# Substitutions in a minibinder against an acyltransferase

The target was an acyltransferase from the Terrabacteria group, possibly a single domain of it.

Target sequence: MAFCNQISISDKISVLLRTGIKAMRGCWVRLFLKETHGLHLIGSHVSITYARHICCGRNVKFEDYSEIHGLCSHGIIFGNNVTIGRGVMIRPSSYNGVDLGYGLIMGDNSSIGPHAYIGCSGPISIGDNVMIGPKCSFC

Starting minibinder sequence: SSNYVIANSKESLLKSMRRLKEIGFTEPVKFVYSDGEGLLKNPKEISEEEAEKIADEYIKEYKERQKNN

All structures and binding outcomes described here were predicted by computation, and none was measured.

## N8K

The predicted result of N8K was that binding improved over the starting design. In a binder loop, N8 had hydrogen-bonded to the backbone of target N129 and rested against target N129 and V130. Lysine kept only the contact with V130. Elsewhere, binder L39 gained a contact with target G133, and binder S1 lost its hydrogen bond to target S121. The aliphatic stem of lysine may have suited the nonpolar valine, but the contacts did not clearly explain the gain. This mutant became the template, the best design so far, on which further substitutions were made and judged.

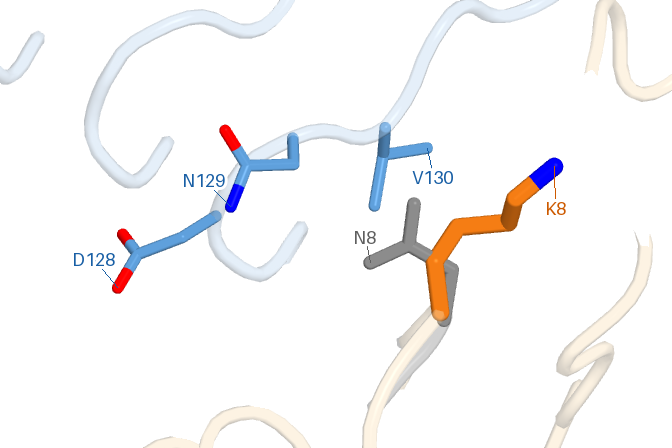
Binder N8K beside target D128, N129 and V130, with the old side chain in gray, the new one in orange and target residues in blue. These views use one predicted model apiece and draw its polar contacts as dashes; a bond that most other predictions lack is treated as absent in the text.

## S2K

Predicted affinity after S2K stood below that of the template. Binder S2, in the N-terminal loop, had hydrogen-bonded to the backbone of target G119 and touched target C139. The mutant could not be placed reliably on the target and was discarded. A long, charged side chain probably could not reproduce the close fit of the small hydroxyl.

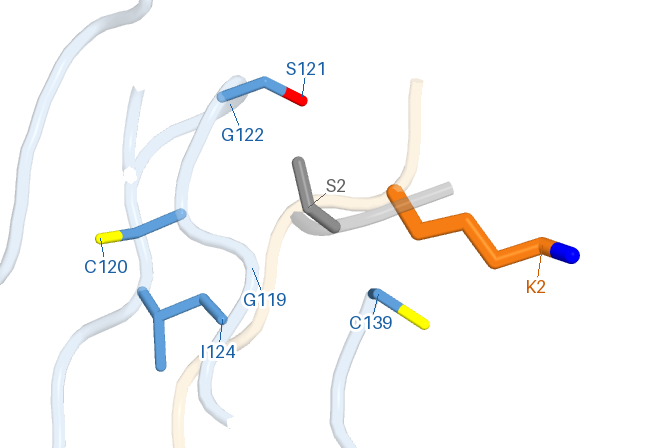
Binder S2K near target G119, S121 and C139.

## N3Q/I6M

N3Q/I6M was a computed loss for binding. In the binder's N-terminal loop, Q3 retained the contact of N3 with target P123 and added target G122. On the binder's first strand, M6 preserved the backbone hydrogen bonds to target S125 and G127 and the packing against target I126 and F138. The contacts therefore offered no explanation. Flexible methionine may have supported the strand less well than isoleucine, but neither substitution was tested alone, and neither was kept.

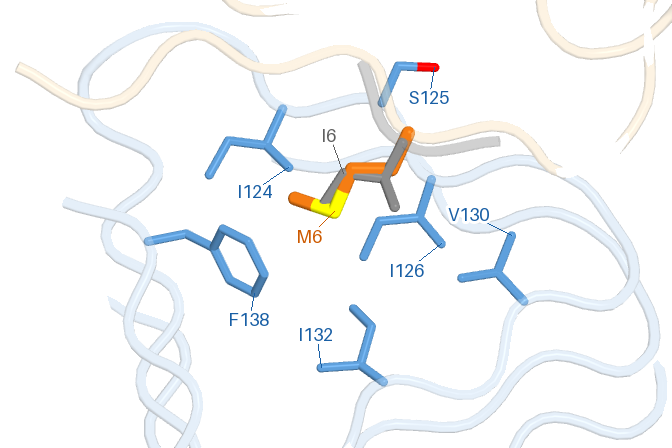
Binder I6M among target S125, I126, I132 and F138.

## K15H

K15H was expected to leave the binder holding the target less tightly. K15, in the binder's first helix, had made no persistent contact with the target, yet the histidine mutant gave no dependable model of the complex. No lost contact accounted for this, although histidine's lower helix propensity may have contributed. The template kept lysine.

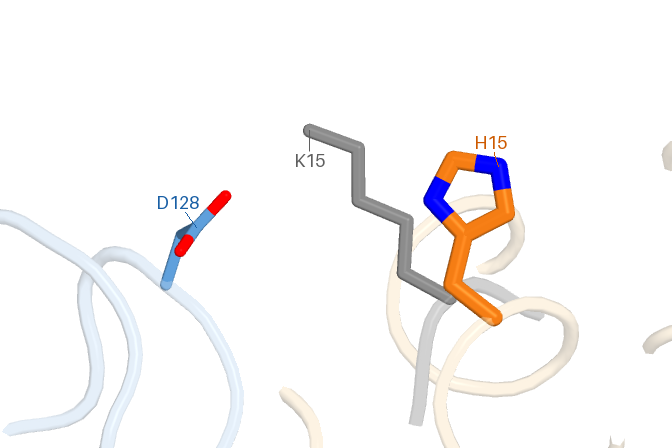
Binder K15H near target D128.

## I6V

Carrying I6V, the binder was impaired in predicted binding relative to the template. Like isoleucine, valine paired through its backbone with target S125 and G127 and lay against target I126 and F138. Both residues are β-branched and favor strands, but valine is one carbon smaller, so it may have filled the same hydrophobic space less completely. Isoleucine was retained.

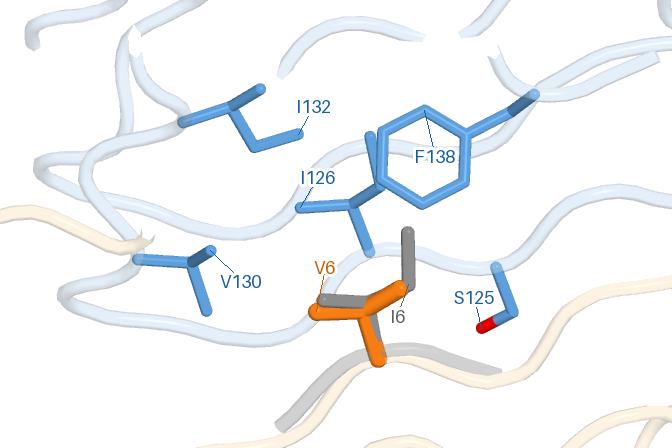
Binder I6V among target I126, V130, I132 and F138.

## I6N

With I6N, affinity for the target was predicted to decrease sharply. Binder I6 had combined strand pairing with nonpolar contacts to target I126 and F138, whereas the mutant had no reliable binding position and was rejected. Burying an amide among these hydrophobic side chains would probably cost hydrogen bonds to water without replacing them. Asparagine is also a poor strand former.

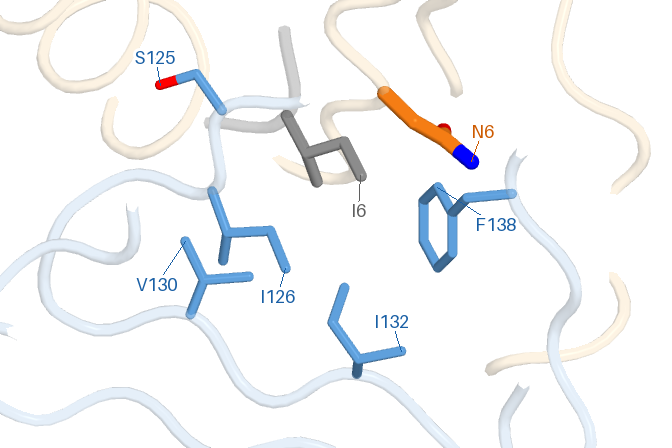
Binder I6N with target S125, I126 and F138.

## Y4T/L39M

For Y4T/L39M, the prediction was that binding deteriorated. On the binder's first strand, T4 maintained the backbone hydrogen bonds to target P123 and S125 but lost the tyrosine's packing against target I124 and F138. On its third strand, M39 kept the leucine's contacts with target M131 and G133 and also reached target P134, while binder S2 picked up target I124. Losing the aromatic ring plausibly outweighed these additions, though the two substitutions were not separated. The template was unchanged.

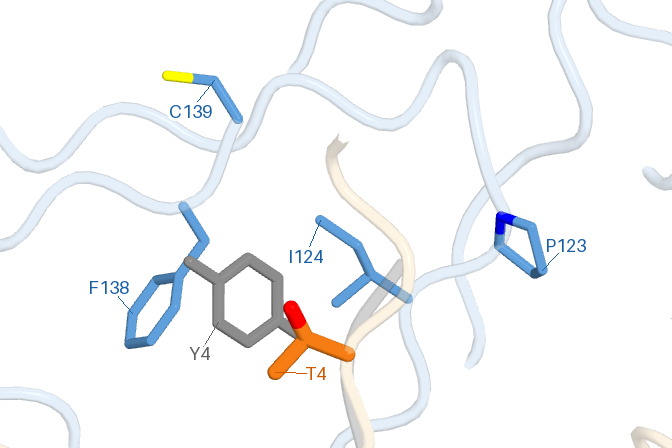
Binder Y4T beside target P123, I124 and F138.

## Y4I

Modelled affinity after Y4I fell short of the template's. Binder I4 preserved both the backbone pairing with target P123 and S125 and the side-chain contacts with target I124 and F138. Binder S2 gained a contact with I124, but binder P43 lost its own with F138. Hydrophobicity alone thus seemed insufficient at position 4, where a broad, flat ring may have fitted better than a branched chain. Tyrosine stayed in place.

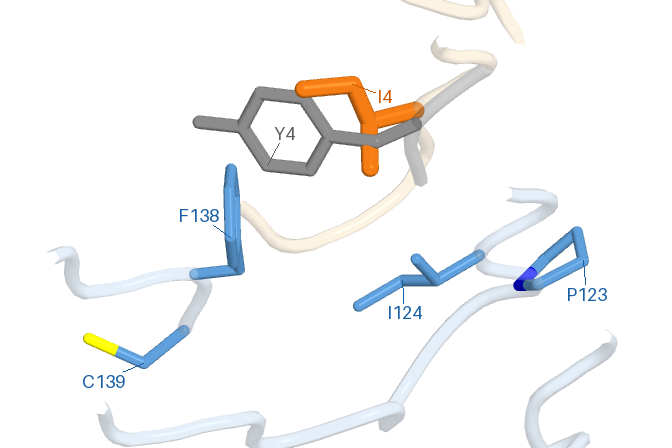
Binder Y4I beside target I124, F138 and C139.

## S1Y

S1Y was a loss for predicted binding. The binder's N-terminal serine had only grazed target C139, whereas tyrosine settled against target S121. This exchange did not explain the decline, although a ring on a mobile chain end might gain little from meeting a small polar residue. The substitution was dropped.

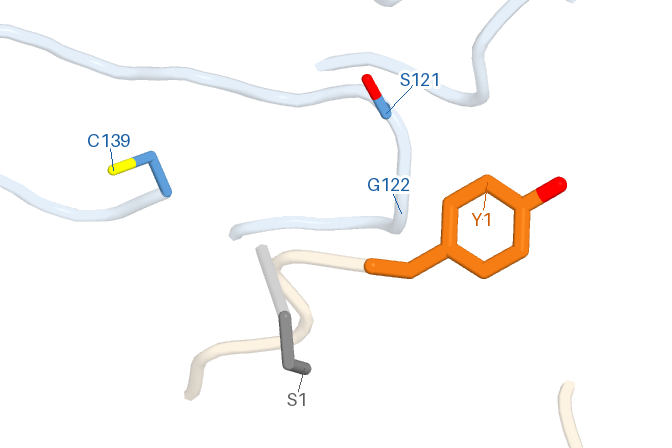
Binder S1Y near target S121, G122 and C139.

## Y4D/A7S

According to the prediction, Y4D/A7S left the binder gripping the target far less tightly. Both positions lay on the binder's first strand, where Y4 had covered target I124 and F138 and A7 had merely brushed target V130. No trustworthy complex emerged, and the mutant was discarded. Placing a short carboxylate against a hydrophobic patch was the likelier cause, but a contribution from A7S could not be excluded.

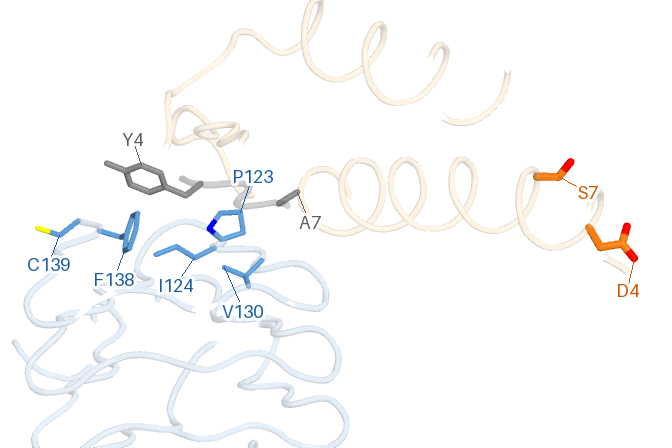
Binder Y4D/A7S, superimposed on the earlier design's pose, with target I124, V130 and F138.

## Y4E/F25Y

With Y4E/F25Y in place, the binder was severely impaired in computed binding compared with the template. Binder Y4 had engaged target I124 and F138, and the binder's loop residue F25 had lain against target Y102 and P123. The mutant's position on the target was uncertain. Its resemblance to Y4D/A7S suggested that negative charge at position 4 was poorly tolerated, although the added hydroxyl at position 25 was never examined separately. Neither substitution was kept.

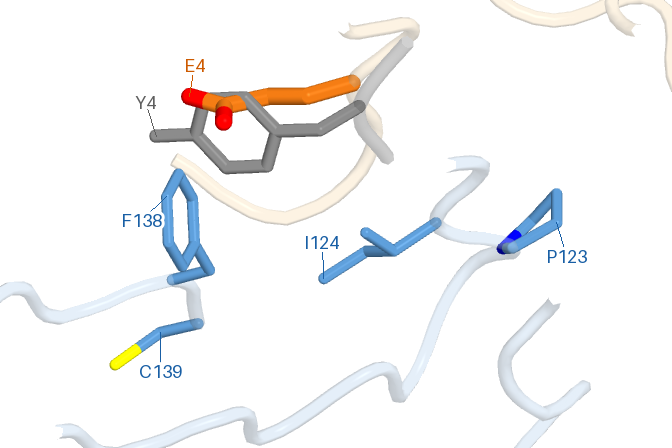
Binder Y4E beside target P123, I124 and F138.

## S12D/I23M

Following S12D/I23M, affinity for the target was expected to increase. Both substitutions lay in the binder's first helix. D12 retained the serine's hydrogen bond to the backbone of target D128 and added packing against target G127, although it brought a like charge close to D128. M23 kept the isoleucine's contacts with target H74 and P123 and extended to target Y102, consistent with methionine's longer reach and its favorable interactions with aromatic rings. Either substitution could have supplied the gain, and both entered the template.

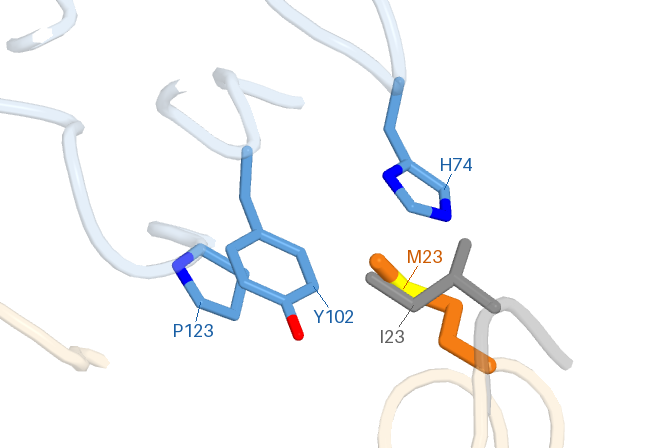
Binder I23M with target H74, Y102 and P123.

## N42R/N68L

The computed result for N42R/N68L was that binding held roughly steady. Binder position 42, in a loop, and position 68, in the second helix, had no lasting contact with the target before or after substitution, which probably explained their tolerance. The template was left as it was.

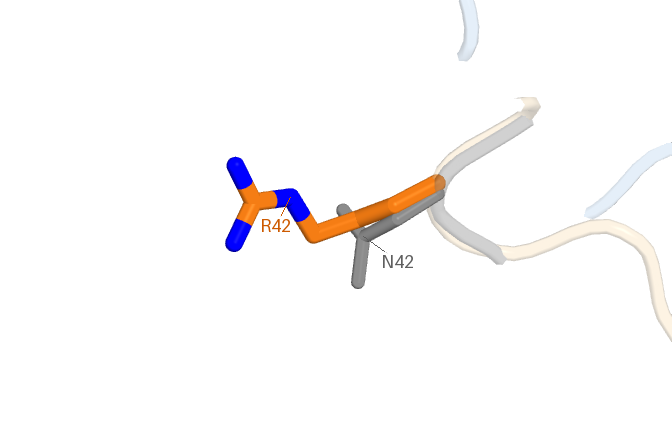
Binder N42R, with no target residue close enough to be drawn.

## Q66L

After Q66L, computed affinity lay below the template's. Neither glutamine nor leucine at this site in the binder's second helix engaged the target consistently, so the contacts left the decline unexplained. The mutant did not replace the template.

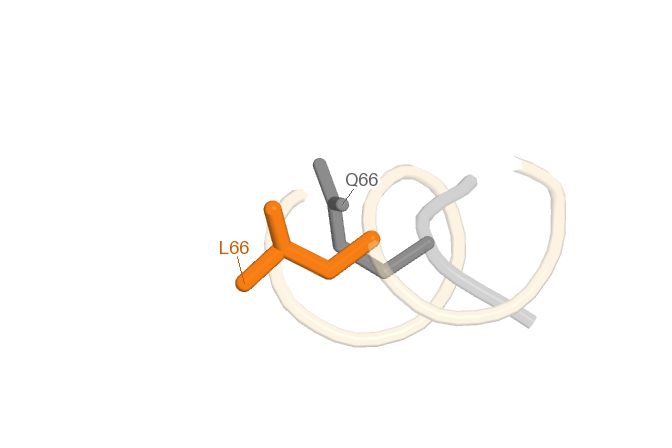
Binder Q66L, with no target residue within drawing distance.

## G38P

G38P was modelled as a loss for binding. Glycine and proline in this binder loop each made only glancing contact with target M131. The visible change was elsewhere, as binder K8 moved from target V130 to target N129. Proline restricts the backbone and may have shifted the binder's seating unfavorably in this template, which kept its glycine.

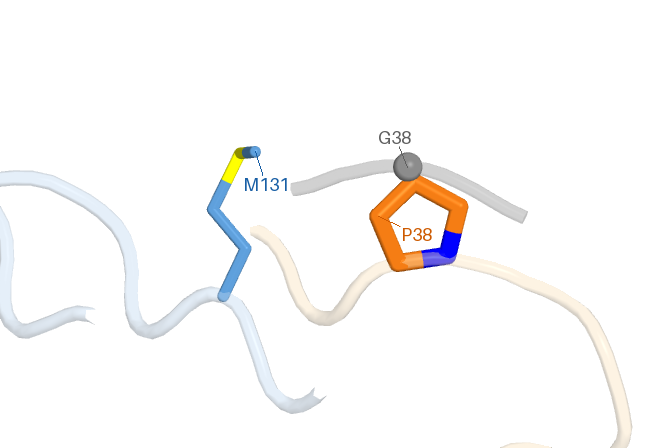
Binder G38P near target M131.

## I6L/K8Y

I6L/K8Y was predicted to leave the binder attached much less tightly. Binder I6 had paired with the target strand and contacted target I126 and F138, while binder K8 had leaned on target V130. The mutant yielded no convincing bound arrangement and was set aside. Leucine lacks isoleucine's β-branch, and tyrosine may have crowded the loop, but their effects could not be distinguished.

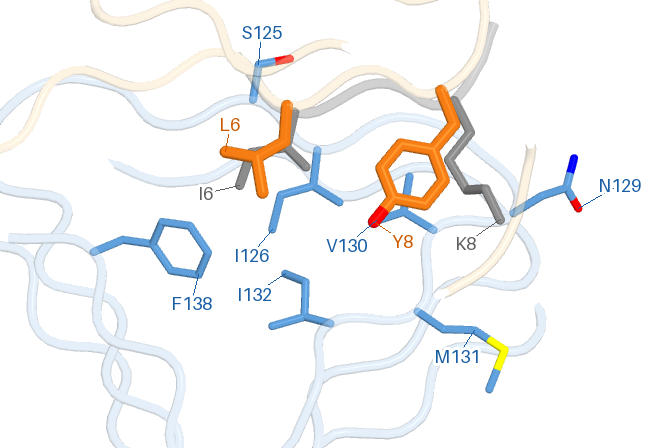
Binder I6L/K8Y with target I126, N129, V130 and F138.

## K41V/Q66L

Carrying K41V/Q66L, the binder was improved in modelled binding over the template. On the binder's third strand, V41 only skimmed target C136, as lysine had, and binder position 66 still had no stable target contact. Because Q66L alone had been unfavorable on the same template, the comparison pointed to K41V, acting either independently or together with L66. The contacts did not explain the gain, but valine's preference for β-structure may have steadied the strand. Both substitutions were carried forward.

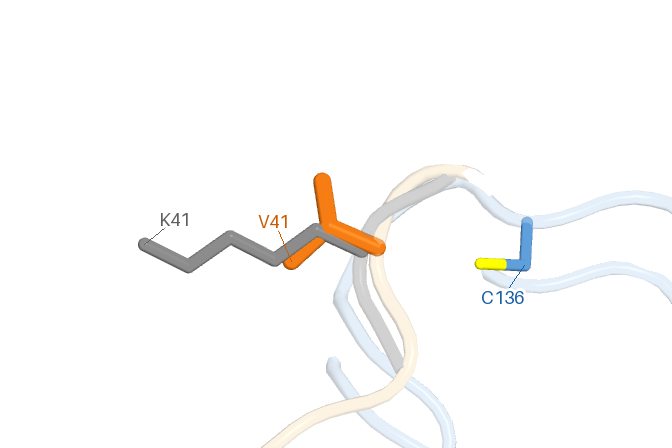
Binder K41V near target C136.

## I6M/L40H

With I6M/L40H, computed affinity for the target decreased greatly. In the template, binder I6 had formed backbone hydrogen bonds with target S125 and G127, and binder L40 with target M131 and G133. The mutant could not be positioned with any certainty and was rejected. I6M had preserved its contacts in the earlier N3Q/I6M mutant, so the larger loss might have reflected the more polar histidine, or the disturbance of two pairing strands at once.

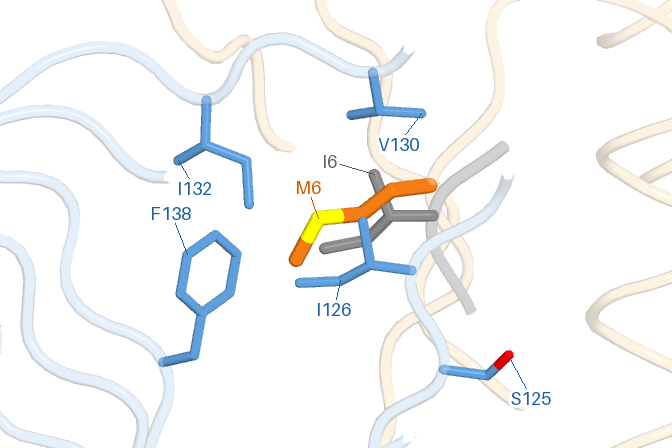
Binder I6M with target S125, I126, V130 and F138.

## G38P

On the template that now contained K41V/Q66L, the prediction for G38P was that binding improved. Binder G38 had lightly touched target M131, whereas proline had no sustained target contact. Binder I6 exchanged target I126 for target I132, binder R19 lost a hydrogen bond to target S125, and binder L39 lost its packing against M131.

These changes, mostly losses, did not account for the improvement. Since G38P had been unfavorable before K41V/Q66L, its effect evidently depended on the surrounding sequence. A stiffer loop may have helped only once the neighboring strand carried valine. The substitution was retained.

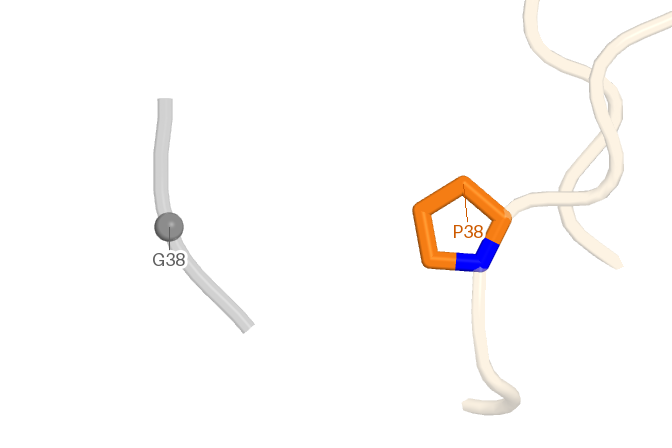
Binder G38P, with the old binder superimposed on the new pose and no target residue near enough to be drawn.

## N8K/S12D/I23M/G38P/K41V/Q66L

This last mutant was the best design overall. Its predicted binding was far better than that of the starting design, and its interface was modelled with confidence.

Final minibinder sequence: SSNYVIAKSKEDLLKSMRRLKEMGFTEPVKFVYSDGEPLLVNPKEISEEEAEKIADEYIKEYKERLKNN

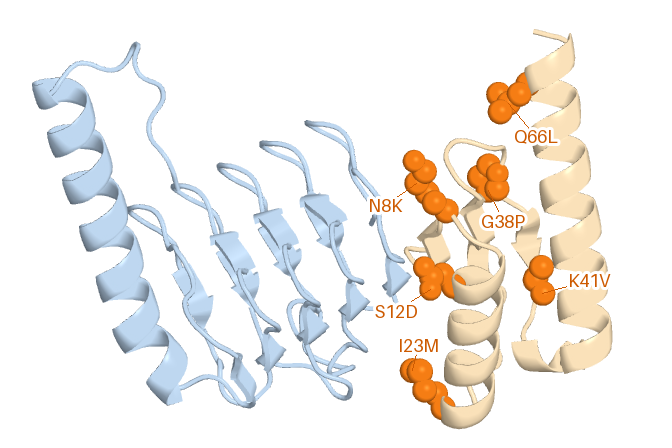
The whole final complex, with the target in pale blue, the binder in pale orange and side chains that differ from the start as orange spheres.

## What the predictions favored in a binder

The predictions favored a binder whose first strand paired with the backbone of target P123, S125 and G127 while presenting hydrophobic side chains to the patch around target F138. Tyrosine was preferred at binder position 4, against target I124 and F138, and isoleucine at position 6, against target I132 and F138 in the final complex. Even the nonpolar replacements Y4I and I6V lowered predicted affinity, which suggested that size and shape mattered as well as hydrophobicity.

A second group of contacts used nonpolar side chains, with binder L20 against target P123, binder M23 against target H74 and Y102, and binder F25 against target Y102 and P123. Around these, the long side chains of binder K8 and R19 met target V130 and I105, respectively. Short polar residues served at binder position 2, where serine touched target C139, and position 12, where aspartate hydrogen-bonded to the backbone of target D128. Binder R19 and L20 were never varied, and D12 and M23 were favored only as a pair.

The predictions weighed most heavily against asparagine at binder position 6, the mutants with an acidic residue at position 4, and the combinations I6L/K8Y and I6M/L40H. They also disfavored the bulkier residues tried at positions 1 and 2, and histidine at position 15. Outside the main contacts, they favored valine at binder position 41 alongside L66, and proline at position 38 only once that pair was present.